# Fitting a minibinder to a VOC domain-containing protein

The binder covers a patch of beta strands and neighbouring loops on its target, a VOC domain-containing protein. The strands present aromatic and small aliphatic side chains, with a few lysines among them. The 93-residue minibinder meets this surface with its own strands and a loop near its C-terminus.

Target sequence: MSTTRSIESVQLSFLSHRQDAVREFYRRVIGLQEIPGAGGERLRFALGEATLSLSPVEEVSRGVRPEYLAIKASAYDDILARLRLAGHHPVCSLPDSLPRVMYVKDPSGNQLAILD

Starting binder: SKRHVFVLPDEDDEEDPYYPVIIVDEEENKVYLLAIPKEYYYEFLEFLEEIEEEYGDSISDEEFVELIQEYFKENFDEDVEAEERPIIDLDNN

Backbone model:
């Protein structure tokens, strides 16, 4: 059975002074594998078969909404535990919801929906 | 039967006049991201109860989003934006 491979790149921004926090959020808290930088100050992570790319900005415009990312992860419970240990406060769906969903912001205000 | 509607923030951004609302469409493998005016938050919650009572699971998530947008336009002259995002599976290698 042939599966169409997605090489889609998800693009987000991050506040340049928050780079270390953003890197550790995605690398250690979410648990994504960092892809060594190919140029500049961008951060890149493997995101299943896609790539998550984050570009530095000096400020996020108040008139532009933060970017969104929706992911599904079998490691849902581990991610939730790591988020709480790192001092984040994800908002979780009701216990009997299917799928379970949590919502959290990264250190630059990008919005994540994480599904089980 | 219940739609997965999440109204968040963890910390309220007083300069943002909208709450983010997330609706999960597992069948189409996507989420809808809506910006709901904080000014009409309680009206929105009442409307969600009315949709659940009237339709339950008989409408699609796309139709549900359209009902929300229509409700805000008709009752408050507000254009509620809805963005779609695919759900990216971290375990699909």
């Amino acid at each position: 059975m042939s599966t169409t491979r997605s090489i889609e790149s998800v693009q987000l921004s991050f506040l340049s002074h928050r780079q270390d926090a953003v890197r550790e959020f995605y690398r250690r808290v979410i648990g994504l594998q960092e892809i060594p930088g190919a140029g500049g100050e961008r951060l890149r992570f493997a995101l299943g078969e896609a790539t998550l790319s984050l570009s530095p900005v000096e400020e996020v415009s108040r008139g532009v909404r933060p970017e969104y990312l929706a992911i599904k992860a079998s490691a849902y419970d581990d991610i939730l535990a790591r988020l709480r240990l790192a001092g984040h406060h994800p908002v979780c769906s009701l216990p009997d919801s299917l799928p379970r969903v949590m919502y959290v912001k990264d250190p630059s205000g990008n919005q994540l929906a994480i599904l089980d | 039967s219940k739609r997965h509607v999440f109204v968040l923030p963890d910390e309220d951004d007083e300069e943002d006049p909208y709450y983010p609302v997330i609706i999960v469409d597992e069948e189409e493998n996507k989420v809808y991201l809506l910006a709901i005016p904080k000014e009409y938050y309680y009206e929105f919650l009442e409307f969600l109860e009315e949709i659940e009572e009237e339709y339950g699971d008989s409408i699609s998530d796309e139709e549900f989003v359209e009902l929300i947008q229509e409700y805000f336009k008709e009752n408050f002259d507000e254009d509620v934006e809805a963005e779609e995002r695919p759900i990216i599976d971290l375990d699909n290698n």

All structures and effects on binding described here are computed, not measured. Each variant makes one substitution in the template, meaning the best design so far, and is compared with it.

## The binder's first and third strands

What does valine in place of Leu33 do in the binder's third strand?

Result: Predicted binding is about the same. Valine rests against the target's Tyr68 as leucine does, so shortening this side chain neither loses that partner nor finds another.

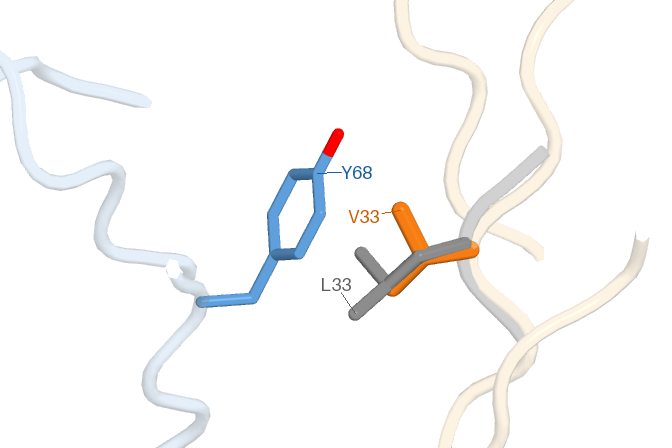
Valine in place of Leu33 beside Tyr68, with the old side chain in gray, the new in orange and target residues in blue. Only one of the repeated predictions is pictured each time, with dashes for its possible hydrogen bonds; the text goes by what most predictions agree on, which may be fewer bonds.

How does methionine in place of His4, on the first strand, fare?

Result: The variant ranks level with the template. Histidine lies along the target's Ser97, Leu98 and Pro99 and hydrogen-bonds to the Leu98 backbone, whereas methionine only grazes Ser97. Other contacts shift too, and new ones from the binder's Val5 and Val7 may offset the losses.

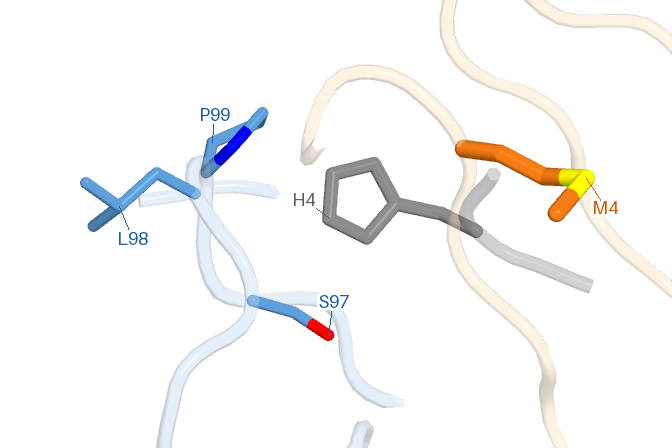
Methionine in place of His4, with the target's Ser97, Leu98 and Pro99.

What about glutamine in place of Phe6, on the same strand?

Result: The computed effect is neutral. The phenyl ring touches the target's Cys92, Ser93 and Val101, while glutamine finds no lasting partner. The binder's Val31 picks up the target's Leu115, but the contacts do not clearly explain why losing the ring costs so little.

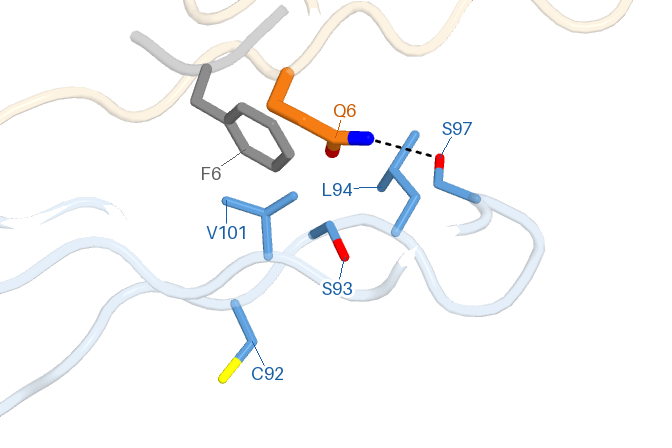
Glutamine in place of Phe6, near the target's Cys92, Ser93 and Val101.

What happens with phenylalanine in place of Leu33, in the third strand?

Result: Predicted binding is much stronger. Leucine reaches only the target's Tyr68, while phenylalanine also spans Ala70 and Ala113. Alanines leave room above a sheet, and the broad ring probably fills space that neither leucine nor valine can cover. The binder's Pro20 also gains contact with the target's Tyr103, and its Glu83 with Tyr68. This variant becomes the template.

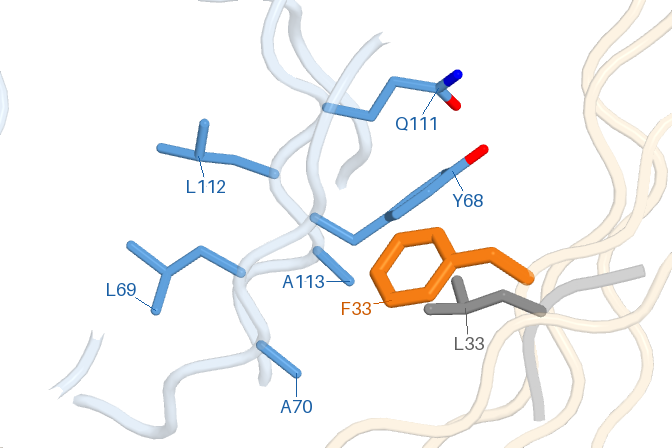
Phenylalanine in place of Leu33, with target residues including Tyr68, Ala70 and Ala113.

## Loops near the two ends of the binder

How does arginine in place of Asp10, in the loop after the first strand, affect the complex?

Result: Its predicted stability hardly moves. Aspartate has no consistent target contact here, and arginine merely brushes the target's Val91, so reversing the charge yields no salt bridge. The binder's His4 and Phe6 lose some contacts, without evident cost.

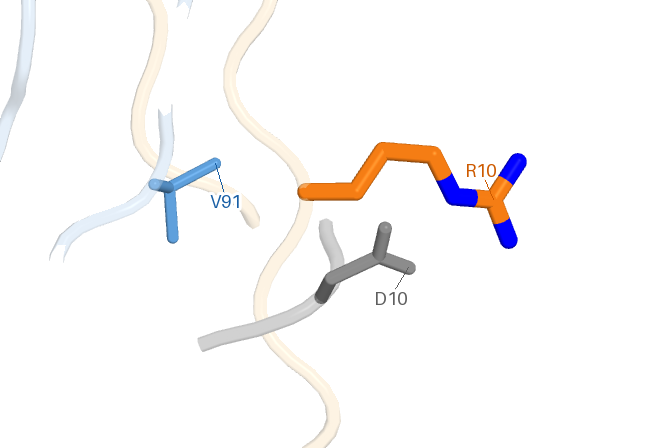
Arginine in place of Asp10, near the target's Val91.

What comes of alanine in place of Asn92, near the binder's C-terminus?

Result: The ranking is essentially unchanged. Asparagine skims the target's Gly48 and Glu49, and alanine settles against Glu49. That small gain comes with losses elsewhere, including the hydrogen bond from the binder's His4 to the target's Leu98.

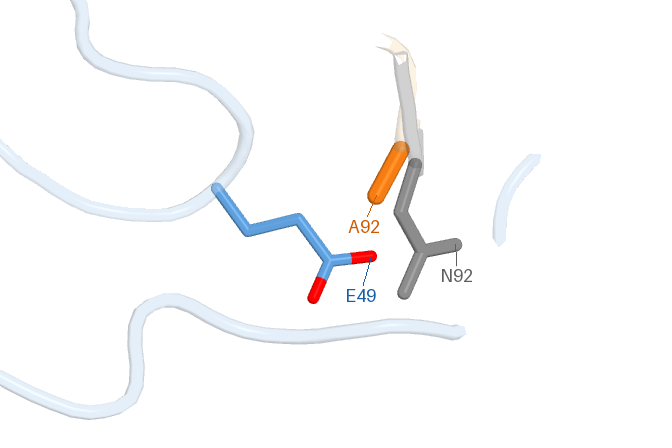
Alanine in place of Asn92, beside the target's Glu49.

And glutamine in place of Leu8, just past the first strand?

Result: Predicted binding stays much as it was. Leucine sits against the target's Val91 and Tyr103, while the polar glutamine keeps only a faint touch on Val91. The binder's Val5, Val7 and Val24 gain contacts as His4 and Phe6 lose some, suggesting that this region can settle in several comparable ways.

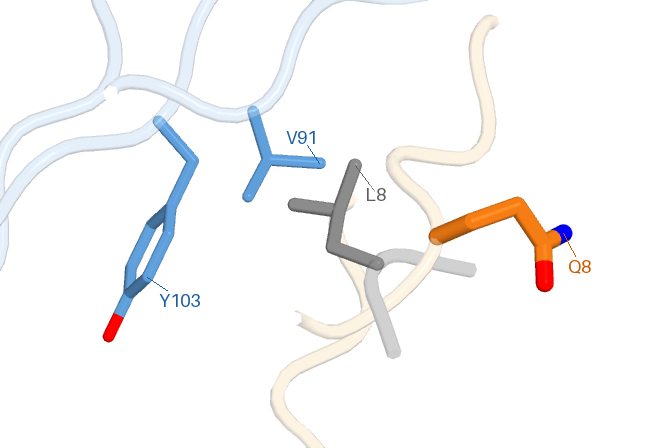
Glutamine in place of Leu8, with the target's Val91 and Tyr103.

## The binder's fourth and first strands

What is the effect of phenylalanine in place of Arg85, on the fourth strand?

Result: The substitution is predicted to destabilize the complex. Both side chains lie against the target's Tyr68, but in the variant the binder's Phe33 loses contact with the target's Ala70. A rigid ring may disturb that neighbouring fit where flexible arginine accommodates it. Arg85 stays.

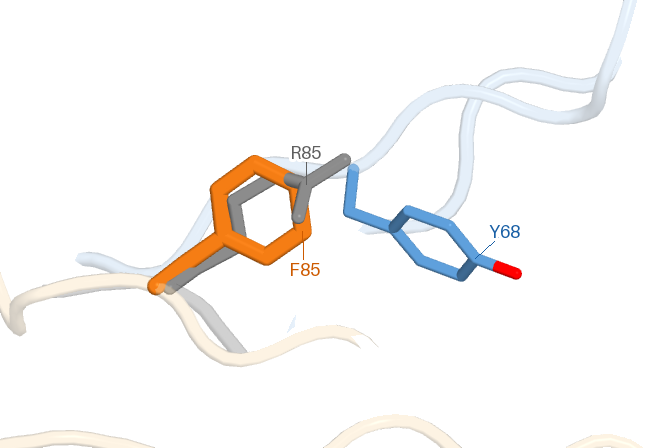
Phenylalanine in place of Arg85, beside the target's Tyr68.

What does tyrosine in place of Phe6 bring to the first strand?

Result: The change is computed to be favorable. In the template, phenylalanine contacts the target's Ser93, Ser97 and Val101. Tyrosine keeps Ser93 and Val101, trades Ser97 for Pro99, and hydrogen-bonds to the Pro99 backbone. Its hydroxyl plausibly fixes the ring in position while preserving the nonpolar contact.

Nearby contacts also rearrange. The binder's Asp16 forms a salt bridge with the target's Lys105, Asp10 reaches Val91, and Leu8 moves from Tyr103 to Ser93, so the hydrogen bond may be only part of the gain. The template now carries both Tyr6 and Phe33.

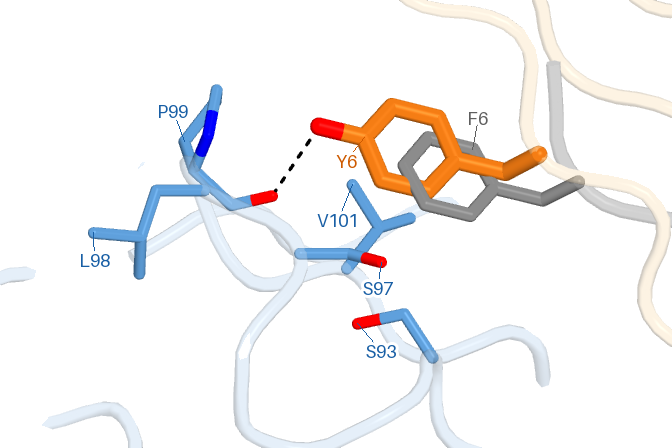
Tyrosine in place of Phe6, with target residues including Ser93, Pro99 and Val101.

## Around the rim and away from the contact surface

How does phenylalanine in place of Leu8 do in the loop after the first strand?

Result: It ranks alongside the template. Leucine touches the target's Val91 and Ser93, while the ring spreads over Val91, Cys92, Val101, Met102 and Tyr103. Since glutamine was also neutral in an earlier template, the extent of contact at this position seems to matter little.

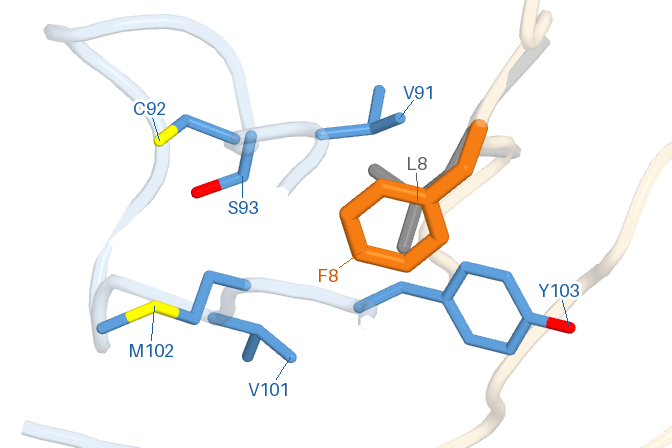
Phenylalanine in place of Leu8, with target residues including Val91, Val101 and Tyr103.

What follows from lysine in place of Glu66, in the binder's second helix?

Result: No real change in binding is predicted. Neither residue holds a contact with the target, which probably explains why the charge reversal is tolerated. The binder's Phe33 loses a contact with the target's Leu69, with no apparent penalty.

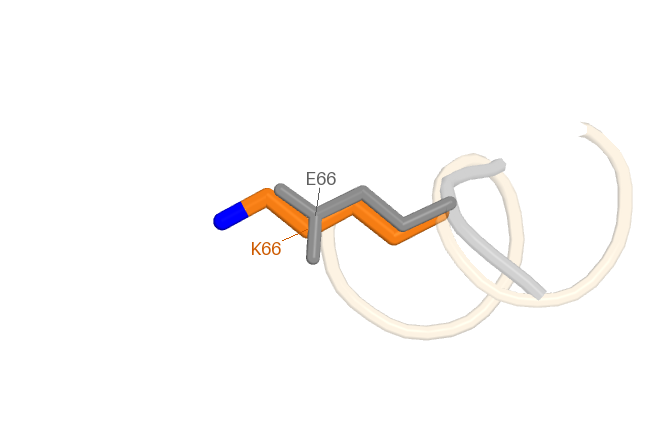
Lysine in place of Glu66, with no target residue close enough to be drawn.

How does valine in place of Glu83, on the fourth strand, compare?

Result: The two designs rank about equally. Valine leans on the target's Tyr68 just as glutamate does, so this contact does not appear to need a charge. The binder's Phe33 again lets go of the target's Leu69.

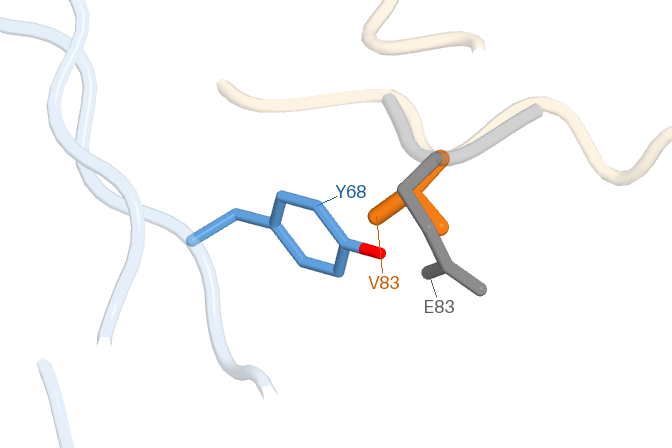
Valine in place of Glu83, beside the target's Tyr68.

What about leucine in place of Glu26, in the loop after the second strand?

Result: The complex is predicted to be about as stable as before. Either side chain meets the target's Pro99. Leucine might seem the more natural partner for a proline ring, but glutamate's methylene groups may already supply enough nonpolar surface.

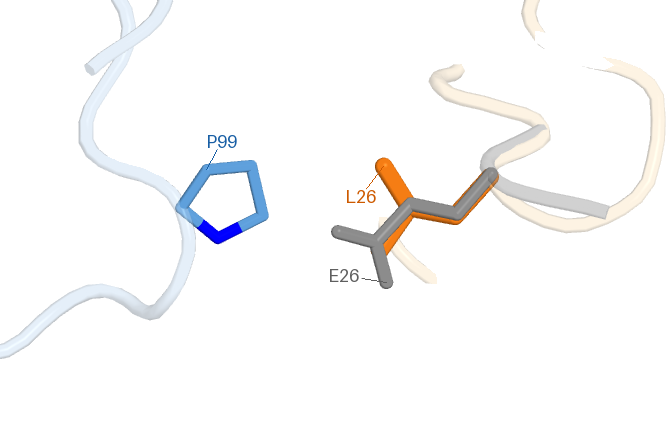
Leucine in place of Glu26, beside the target's Pro99.

What happens with phenylalanine in place of Tyr18, on the second strand?

Result: Removing the hydroxyl is computed to be neutral. Neither ring engages the target consistently, so there is no interface hydrogen bond to lose. The binder's Leu8 slips away from the target's Ser93, another sign that its contacts are dispensable.

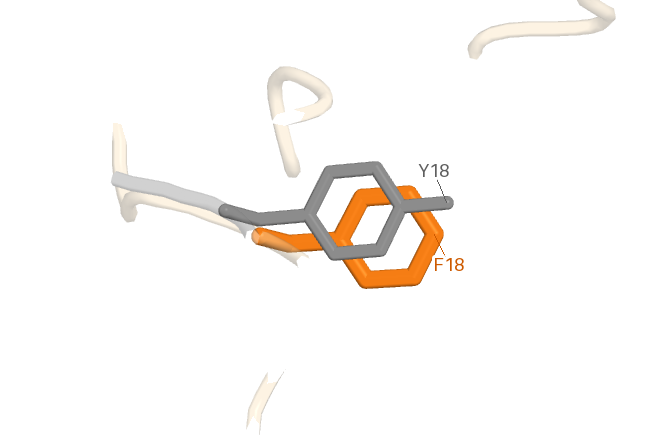
Phenylalanine in place of Tyr18, with no target residue near enough to show.

## The binder's tail and second strand

How does alanine in place of Asn92 fare now that the template has Tyr6?

Result: Predicted binding is again little changed. Alanine turns asparagine's glancing contact with the target's Glu49 into a closer one, this time without losses elsewhere. That contact therefore seems to be worth little in itself.

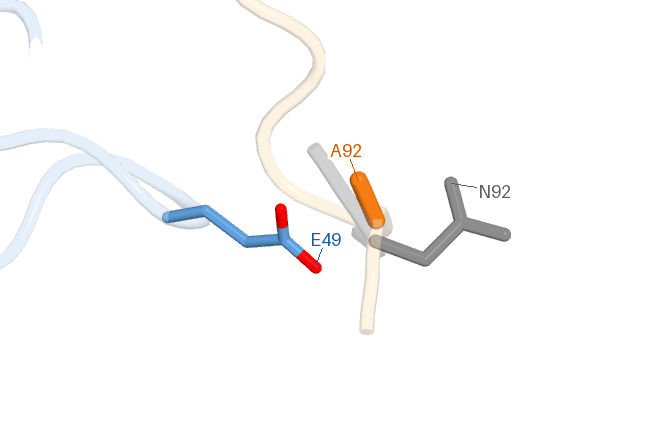
Alanine in place of Asn92 in the Tyr6 template, next to the target's Glu49.

What does valine in place of Ile23 do in the second strand?

Result: The ranking holds steady. Neither side chain keeps contact with the target, although the flanking Ile22 and Val24 belong to the interface. Side chains alternate faces along a strand, so this one probably points away, and valine preserves its strand-friendly branched shape.

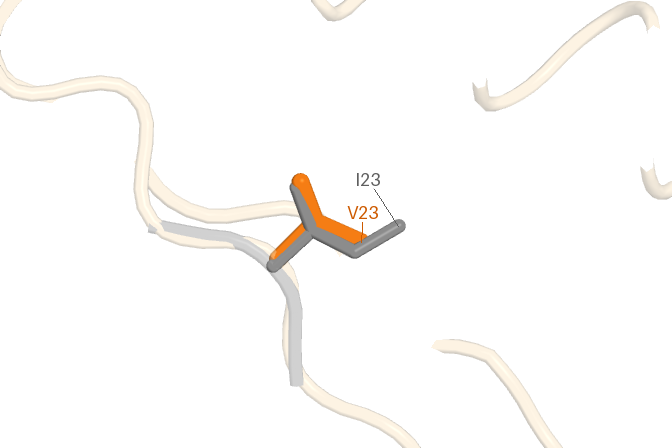
Valine in place of Ile23, with no target residue within drawing range.

What comes of tyrosine in place of Asn93, at the binder's C-terminus?

Result: The substitution makes no clear difference to predicted binding. Tyrosine, like asparagine, only brushes the target's Glu49. The binder's Asn92 gains a backbone hydrogen bond with Glu49, but a bond so near a potentially mobile chain end may contribute little.

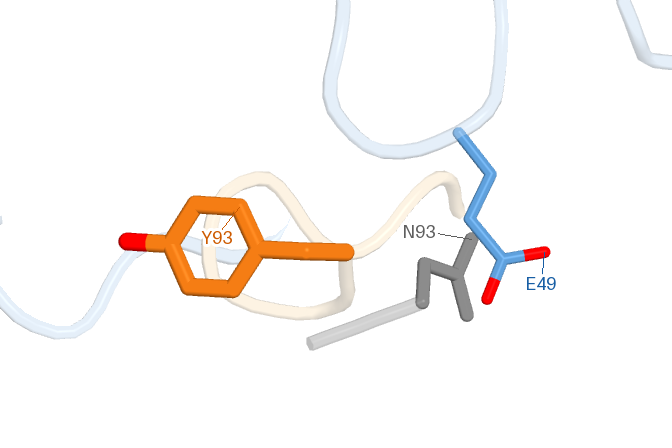
Tyrosine in place of Asn93 near the target's Glu49, with the old binder laid onto the new pose.

## What this target asks of a binder

The best design combines phenylalanine in place of Leu33 with tyrosine in place of Phe6. It ranks far above the starting binder, and its interface is predicted with confidence.

Final binder: SKRHVYVLPDEDDEEDPYYPVIIVDEEENKVYFLAIPKEYYYEFLEFLEEIEEEYGDSISDEEFVELIQEYFKENFDEDVEAEERPIIDLDNN

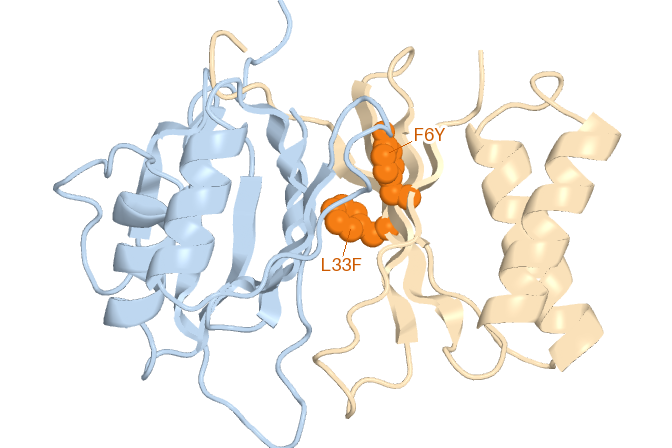
The whole final complex, with the target in pale blue, the binder in pale orange and the side chains that differ from the start as orange spheres.

The predictions most strongly favor an aromatic ring at binder position 33, broad enough to cover the target's Tyr68, Ala70 and Ala113. At position 6 they favor tyrosine, which rests on the target's Val101 and hydrogen-bonds to the Pro99 backbone. At position 85 they prefer arginine, which in the final model lies against the target's Tyr68 and bonds to its backbone.

Other parts of the modelled interface were never varied, so their importance is inferred from structure alone. The binder's Ile88 and Leu90 pair through backbone hydrogen bonds with the target's Ala70 and Lys72, while their hydrophobic side chains cover Leu47 and, for Leu90, Leu32, Ile71 and Ala73. The binder's Asp91 bonds to the target's Ser74, and Asp13 and Asp16 pair with Lys105. Ile22, Val24 and Val31 on the binder add nonpolar contact across the sheet.

The predictions argue against phenylalanine at position 85 and against returning to a smaller aliphatic residue at 33. They give no reward for extra hydrophobic surface at positions 8, 26 and 83, or for the changes tried in the tail. What they favor is a ring that fills the space over the target's alanines, and another whose hydroxyl can reach the target's backbone.